# A nanobody at the helix and strands of LSm6

A proline in a helix near the N-terminus was the most distinctive residue of this site on U6 snRNA-associated Sm-like protein LSm6. Its ring lay among several side chains of the binder, a 113-residue nanobody. The structures and effects described here came from a structural model and, however plausible, are unverified predictions.

Target sequence: MSLRKQTPSDFLKQIIGRPVVVKLNSGVDYRGVLACLDGYMNIALEQTEEYVNGQLKNKYGDAFIRGNNVLYISTQKRRM

Starting nanobody: QVQLQESGGGLVQAGGSLRLSCAASGNLAILKILGWYRQAPGKEREFVAAIIGDRLPVYADSVKGRFTISRDNAKNTVYLQMNSLKPEDTAVYYCASLDKDYWGQGTQVTVSS

Here is the predicted structure of the unmutated complex.
Amino acid sequence: MSLRKQTPSDFLKQIIGRPVVVKLNSGVDYRGVLACLDGYMNIALEQTEEYVNGQLKNKYGDAFIRGNNVLYISTQKRRM
Amino acid sequence: QVQLQESGGGLVQAGGSLRLSCAASGNLAILKILGWYRQAPGKEREFVAAIIGDRLPVYADSVKGRFTISRDNAKNTVYLQMNSLKPEDTAVYYCASLDKDYWGQGTQVTVSS
């Protein structure tokens, strides 16, 4: 049972530092740890991997992604 | 004063679809982050989906590919299209403003097997 009052903005706090998939309009996926997401659609990832057609194509450290190129973001279940 | 009103909940069989609506009124001329949460009986409220600005969707992994969030800026309304519904999607669904920290009143979605 949750006795703490949970606010909608707690969502943003909970997803910073979590693994996410950023799907681009081009069909490319970036997988990484979410470092920044703001109301202006600025996205920063750490430990970023680029996937094309399900295949790992590149690894980056930090990446900045403008939301204009993004189809969606999803949270990612914990990897083993 | 800000008000969020959900509609579109109901009873549906597994595999079915529902579309939830969330109309925002009052001093909500500019809302940057709107979203949906859900709470099943005996469970904590969980994030479902959000739309950032007028176009960037964010989904929980459990609903990705089945649910689609969208926004109609002219009507200041956010939609959650729920397809391929499962019994585990049964919950009260809450619309929320994530940037203003308001909850809606909730709408019940029941998915029967």

Numbering runs sequentially along each chain, without an antibody numbering scheme. The proline, target P8, was surrounded by binder Y37, A96, L98, D101 and W103. Binder CDR1 met the target loop at G39 and Y40, while CDR2 ran along the strand carrying target I73, joined to it by backbone hydrogen bonds. Each trial was built on and compared with the best design so far, called the reference.

## The CDR2 strand and the edge of CDR3

Trial 1 introduced L56S, and what the model predicted was far looser binding. In CDR2, binder L56 had nestled against target M41, I43, V70 and I73, all nonpolar. The variant could not be placed reliably, so its contacts were unknown. Serine is short and polar, and probably left this hydrophobic patch poorly covered. The starting design remained the reference.

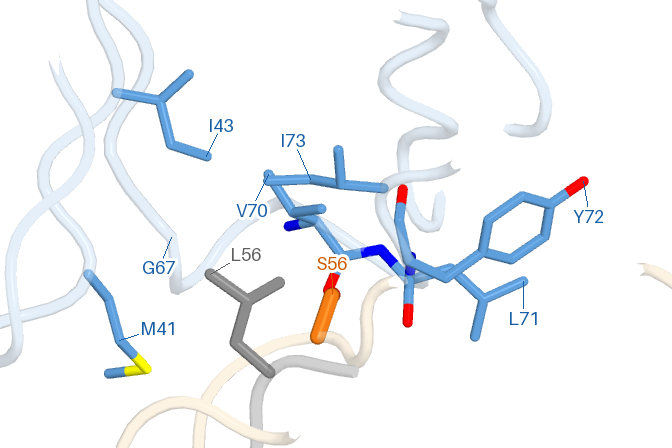
L56S overlaid on the earlier pose near target M41, I43, V70 and I73, with the old side chain gray, the new one orange and target residues blue. Each close-up shows one of several predicted models, with close polar atoms joined by dashes; only those that persist from model to model count as bonds in the text.

Trial 2 made Y102F, whose predicted effect on affinity was roughly neutral. This CDR3 position only grazed target P8, with or without the hydroxyl. Nearby, binder D101 gained a hydrogen bond to target T7 but lost its packing against P8, and binder W103 lost its hydrogen bond to the target Q6 backbone. The hydroxyl seemed to matter little, and the replacement was not kept.

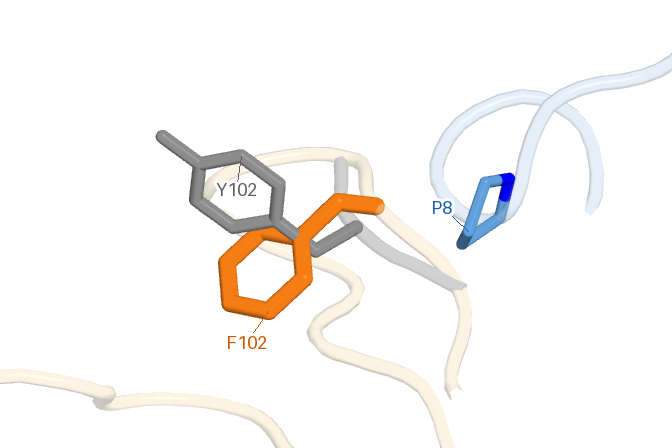
Y102F beside target P8.

Where L56Y was made, in trial 3, predicted affinity fell steeply. No dependable arrangement of the complex emerged. Tyrosine offers plenty of nonpolar surface, but its broad, rigid ring may not have fitted where leucine had met target M41, I43, V70 and I73. Leucine stayed.

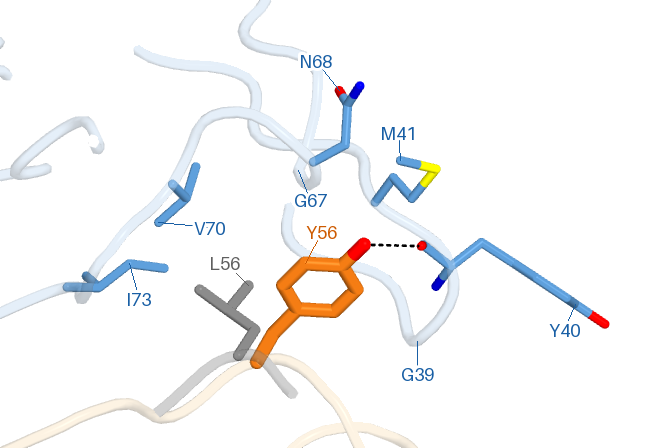
L56Y with target M41, V70 and I73.

With L56E in place, trial 4 was predicted to underperform the reference by a wide margin. The model again failed to settle on a binding mode. Glutamate is not far from leucine in size, but burying a carboxylate among nonpolar side chains costs hydration with little in return, a likely reason for the loss. The reference was unchanged.

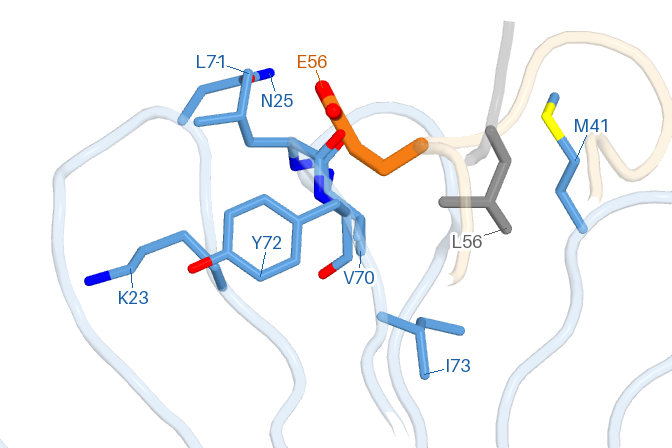
L56E superimposed on the earlier pose, near target M41, V70 and I73.

## CDR1 and the other binding loops

In trial 5, the I33W variant looked like a better binder than the reference in the model. Binder I33, in CDR1, had rested against target G39 alone. Tryptophan kept that contact and reached L12 on the target helix, along with L37 and D38 on a strand. Glycine has no side chain to obstruct a large ring, and the leucines offered nonpolar surface, so the indole plausibly filled space that isoleucine could not. I33W was carried forward.

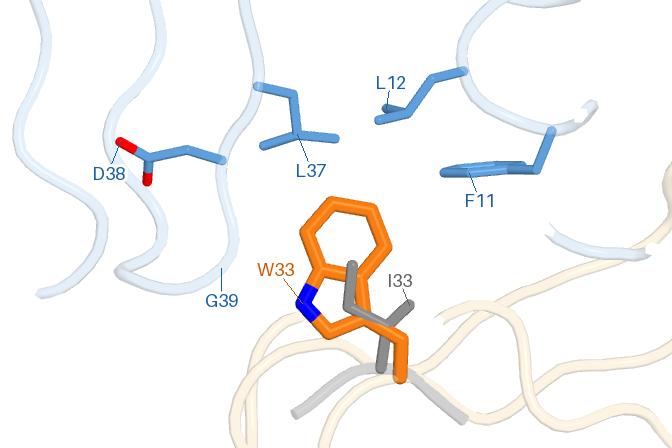
I33W among target L12, L37, D38 and G39.

Trial 6 combined L56F, Y59L and D101Y, which together were expected to weaken binding greatly. Binder L56 had occupied the hydrophobic patch, Y59 had lain against target Y72 while its backbone bonded to I73 and T75, and D101 had hydrogen-bonded to target S9. The variant's position was too uncertain to show what survived. With several regions altered at once, no single replacement could be blamed, and none was kept.

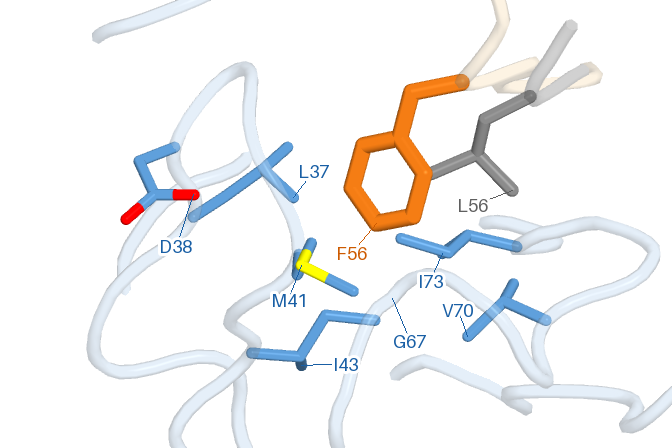
L56F near target M41, I43, V70 and I73.

Trial 7 introduced W33A, P57W and L98E, and the prediction was much looser binding. Alanine removed the ring that had spanned target L12 to G39. Tryptophan displaced the CDR2 proline lying against target L71 and Y72, and glutamate put a charge where CDR3 had met target P8. Each was a conceivable cause, but the model offered no trustworthy complex, and the set was discarded.

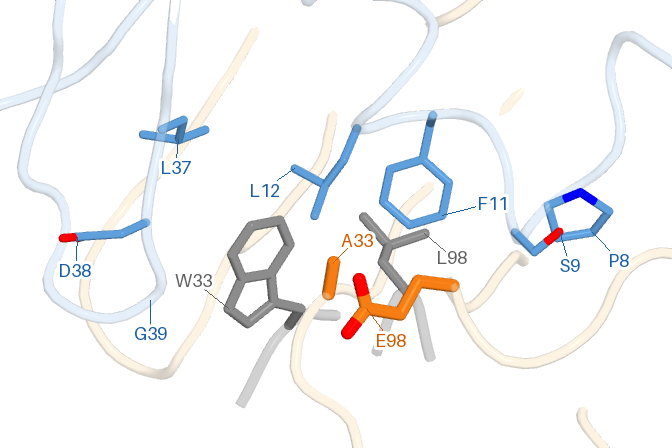
W33A and L98E with target P8, L12, L37 and G39.

Trial 8 grouped W33I, R55S and V58I, a combination computed to be affinity-reducing. Isoleucine at binder position 33 only brushed target L12 and G39, and serine at 55 scarcely reached M41, against which arginine had rested. Isoleucine at 58 kept target I73 and added L37. The lost packing may have outweighed that addition, although this trial could not separate the effects. The I33W design remained the reference.

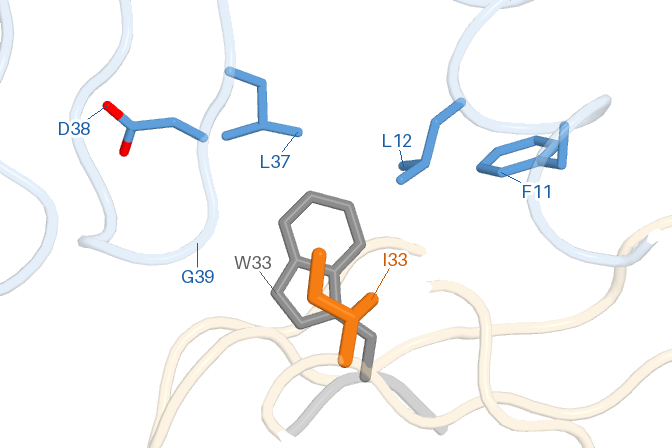
W33I beside target L12, L37, D38 and G39.

## Facing the target strands and the helix start

Where L56F was made alone, in trial 9, predicted affinity dropped sharply. Leucine had contacted target M41, V70 and I73 in the reference, whereas the phenylalanine variant found no well-defined placement. This replacement was therefore enough to account for a loss like that of trial 6, without clearing its companions there. Since phenylalanine has neither hydroxyl nor charge, the patch appeared to demand the right shape as well as nonpolar character. L56 was retained.

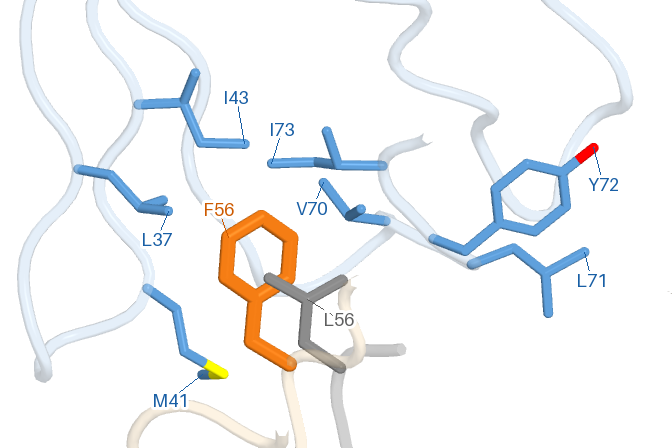
L56F against target M41, I43, V70 and I73.

With D101G in place, trial 10 fell far short of the reference in predicted binding. Binder D101 had touched target T7 and P8 and hydrogen-bonded to both the backbone and side chain of S9. A carboxylate suits the start of a helix, where backbone NH groups lack partners. Glycine removed that group and may also have loosened CDR3, though no reliable structure was available to confirm either idea. Aspartate stayed.

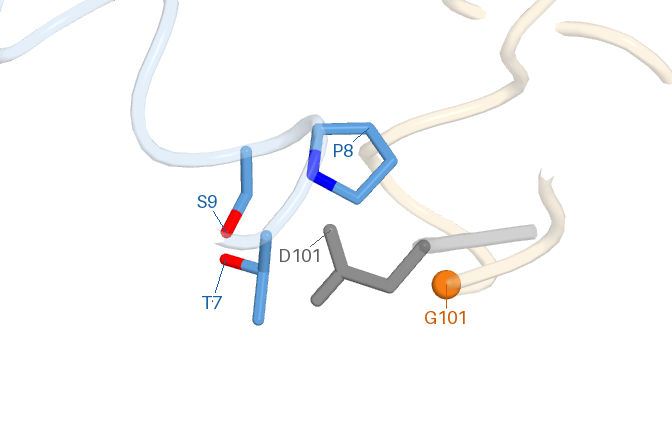
D101G laid onto the earlier pose at target T7, P8 and S9.

In trial 11, the variant carrying R55I, L56Y and D101F looked, by prediction, like a far worse binder than the reference. Its docking was uncertain. Binder R55 had leaned on target M41, L56 had covered the adjoining patch, and D101 had made polar bonds to S9 that a phenylalanine side chain cannot supply. L56Y had already been damaging alone, so little could be learned about the other replacements. All were dropped.

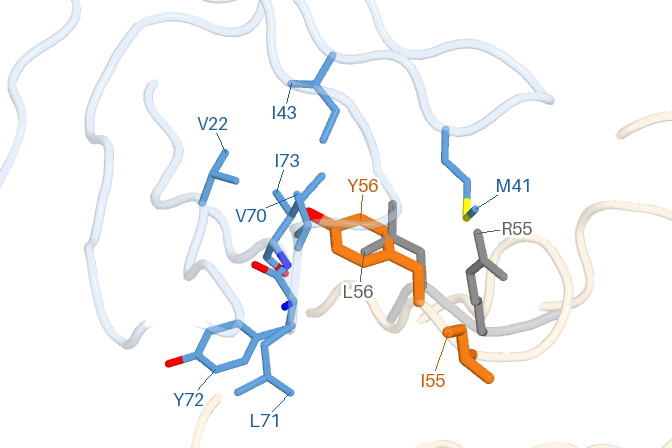
L56Y and R55I placed on the earlier pose, near target M41, I43, V70 and I73.

Trial 12 brought together Y59T, L98F and D101L, which were expected to weaken binding severely. Threonine removed the binder ring next to target Y72, phenylalanine added bulk beside P8, and leucine took away the carboxylate at S9. The last of these echoed D101G, but the combination yielded no credible complex and isolated no cause. The reference stood.

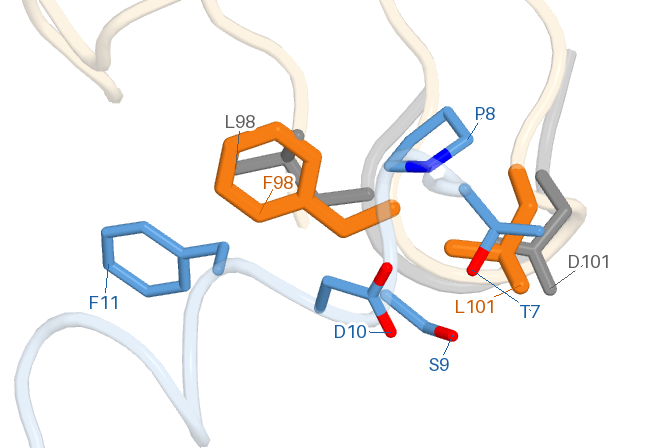
L98F and D101L overlaid on the earlier pose around target T7, P8 and S9.

Trial 13 introduced I52K, and the model pointed to far looser binding. In the reference, this CDR2 isoleucine made only glancing contact with target L37, D38 and M41, so lost contacts hardly explained the result. The variant could not be positioned with any certainty. A long, charged lysine may have been difficult to accommodate in these largely nonpolar surroundings, even with D38 nearby. I52 was kept, and the trial showed that a light contact need not mark a tolerant position.

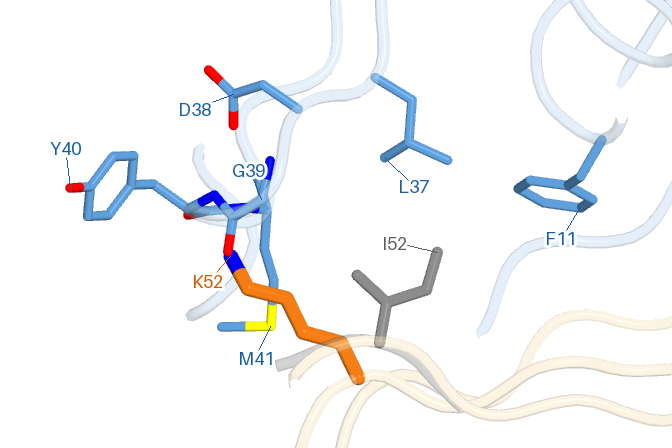
I52K set on the earlier pose near target L37, D38 and M41.

## Around target P8, I73 and M41

Trial 14 made L98A, which was predicted to be affinity-enhancing. Binder L98 had sat against target P8. Alanine preserved that contact, and its backbone gained a hydrogen bond to target S9. The smaller side chain may have let CDR3 settle more closely against the helix, so trimming a residue could help as well as enlarging one. L98A joined I33W in the reference.

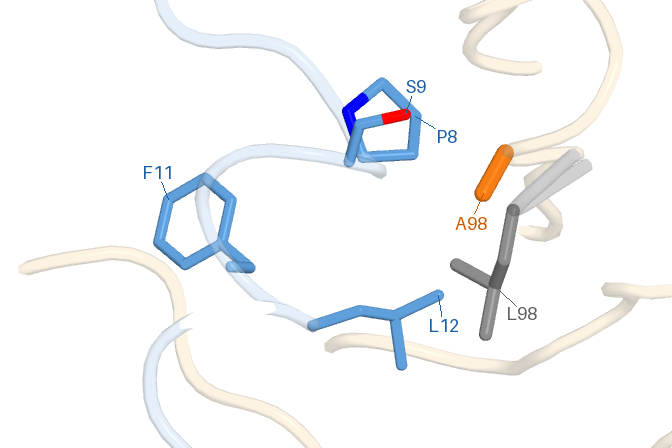
L98A beside target P8 and S9.

Where V58L was made, in trial 15, predicted affinity climbed. Both valine and leucine at this CDR2 position lay against target I73, and the neighbouring binder P57 lost its contact with target L71. These contacts did not explain the gain. Leucine's longer reach might have given a snugger fit to the same nonpolar partner. V58L was carried forward.

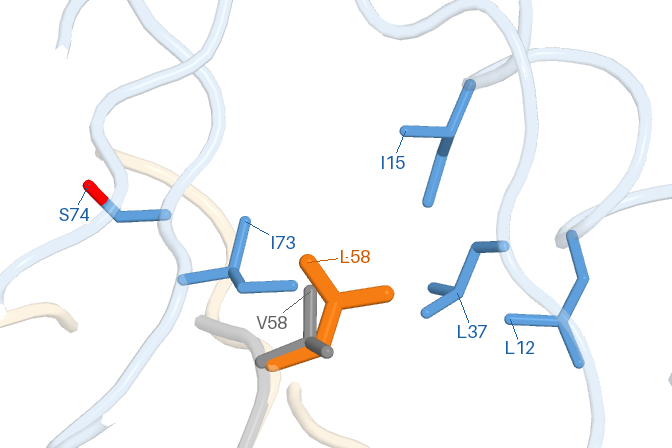
V58L with target L37, I73 and S74.

With W33I in place, trial 16 underperformed the reference in the predictions. Isoleucine kept target G39 but gave up L12, L37 and D38. Elsewhere, binder I52 gained contact with target M41 and binder D101 a hydrogen bond to T7, while binder A98 and W103 lost their hydrogen bonds to target S9 and Q6, respectively. This reversal supported the value of tryptophan and suggested that its removal had contributed in trial 8. W33 stayed.

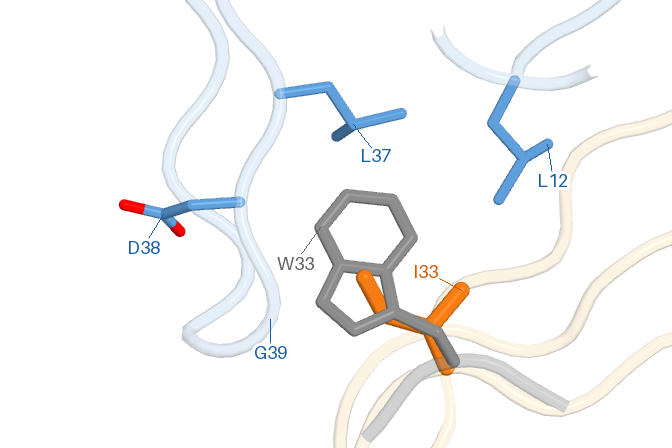
W33I facing target L12, L37, D38 and G39.

In trial 17, the G53V, P57E and L58I variant looked like a much worse binder than the reference in the model. Valine at binder position 53 pressed against target G39, which glycine had only skimmed, while binder K32 lost its contact there. Glutamate at 57 kept the backbone hydrogen bond to target I73 but lost proline's contact with Y72. Isoleucine at 58 added target L37 to I73, and binder R55 gained M41.

Additional contacts thus did not guarantee a better prediction. Losing the rigid proline or crowding the glycine position could have strained CDR2, but neither was tested alone. The set was not adopted.

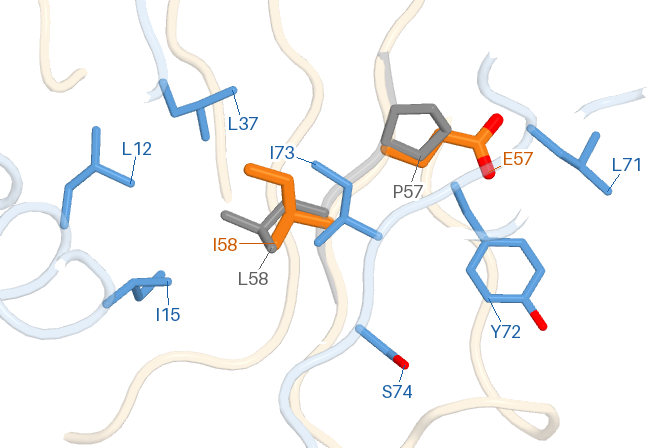
L58I and P57E near target L37, Y72 and I73.

Trial 18 combined R55H, K100R and Y102S, which together were expected to improve binding. In the reference, binder R55 had touched target N68 and hydrogen-bonded to its backbone, whereas histidine lay against M41 instead. In CDR3, position 100 made no lasting target contact with either side chain, and position 102 still only grazed P8. Binder D61 lost its contacts with target Q76 and K77. A histidine ring against methionine was a plausible benefit, but the gain could be assigned only to the whole set, which was kept.

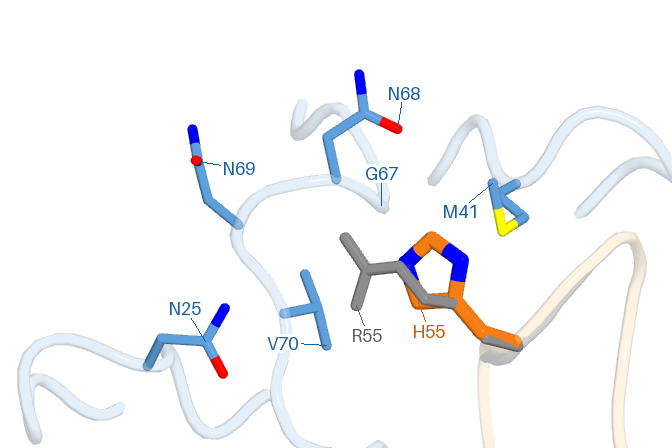
R55H near target M41 and N68.

## The whole interface

The best design overall was that of trial 18, carrying I33W, R55H, V58L, L98A, K100R and Y102S. It was predicted to bind far better than the starting design, and its interface was modelled with confidence.

Final nanobody: QVQLQESGGGLVQAGGSLRLSCAASGNLAILKWLGWYRQAPGKEREFVAAIIGDHLPLYADSVKGRFTISRDNAKNTVYLQMNSLKPEDTAVYYCASADRDSWGQGTQVTVSS

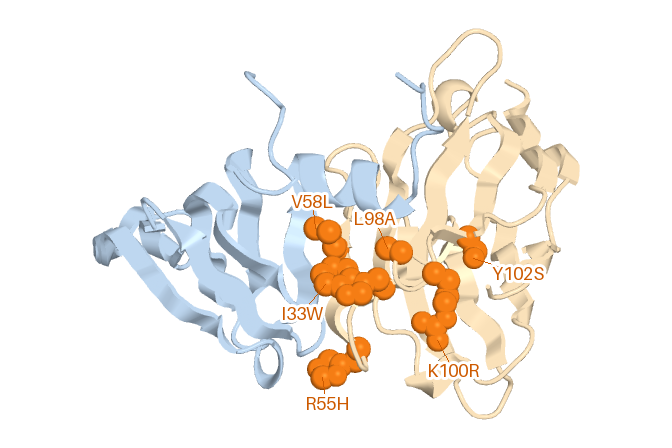
The final complex, with the target pale blue, the binder pale orange and side chains that differ from the start shown as orange spheres.

## What this target wants from a binder

Along the target strands, the predictions favored leucine at binder position 56, against M41, I43, V70 and I73. Beside it, leucine was preferred to valine at 58. The best design also retained P57 and Y59, whose backbones bonded to the target strand, though neither was replaced on its own. Between helix and strand, the predictions favored a large aromatic residue at 33, with tryptophan spanning target L12, L37, D38 and G39.

At the start of the target helix, they favored a small side chain at binder position 98 and aspartate at 101, both hydrogen-bonded to S9, with framework Y37 and W103 flanking P8. Binder positions 55, 100 and 102 appeared more accommodating, although their final residues were supported only as a group.

The choices the predictions argued against were serine, glutamate or an aromatic ring at binder position 56, lysine at 52, glycine at 101, and a return to isoleucine at 33. Overall, they favored nonpolar side chains sized to each patch, with hydrogen bonding preserved along the strand and at the helix start.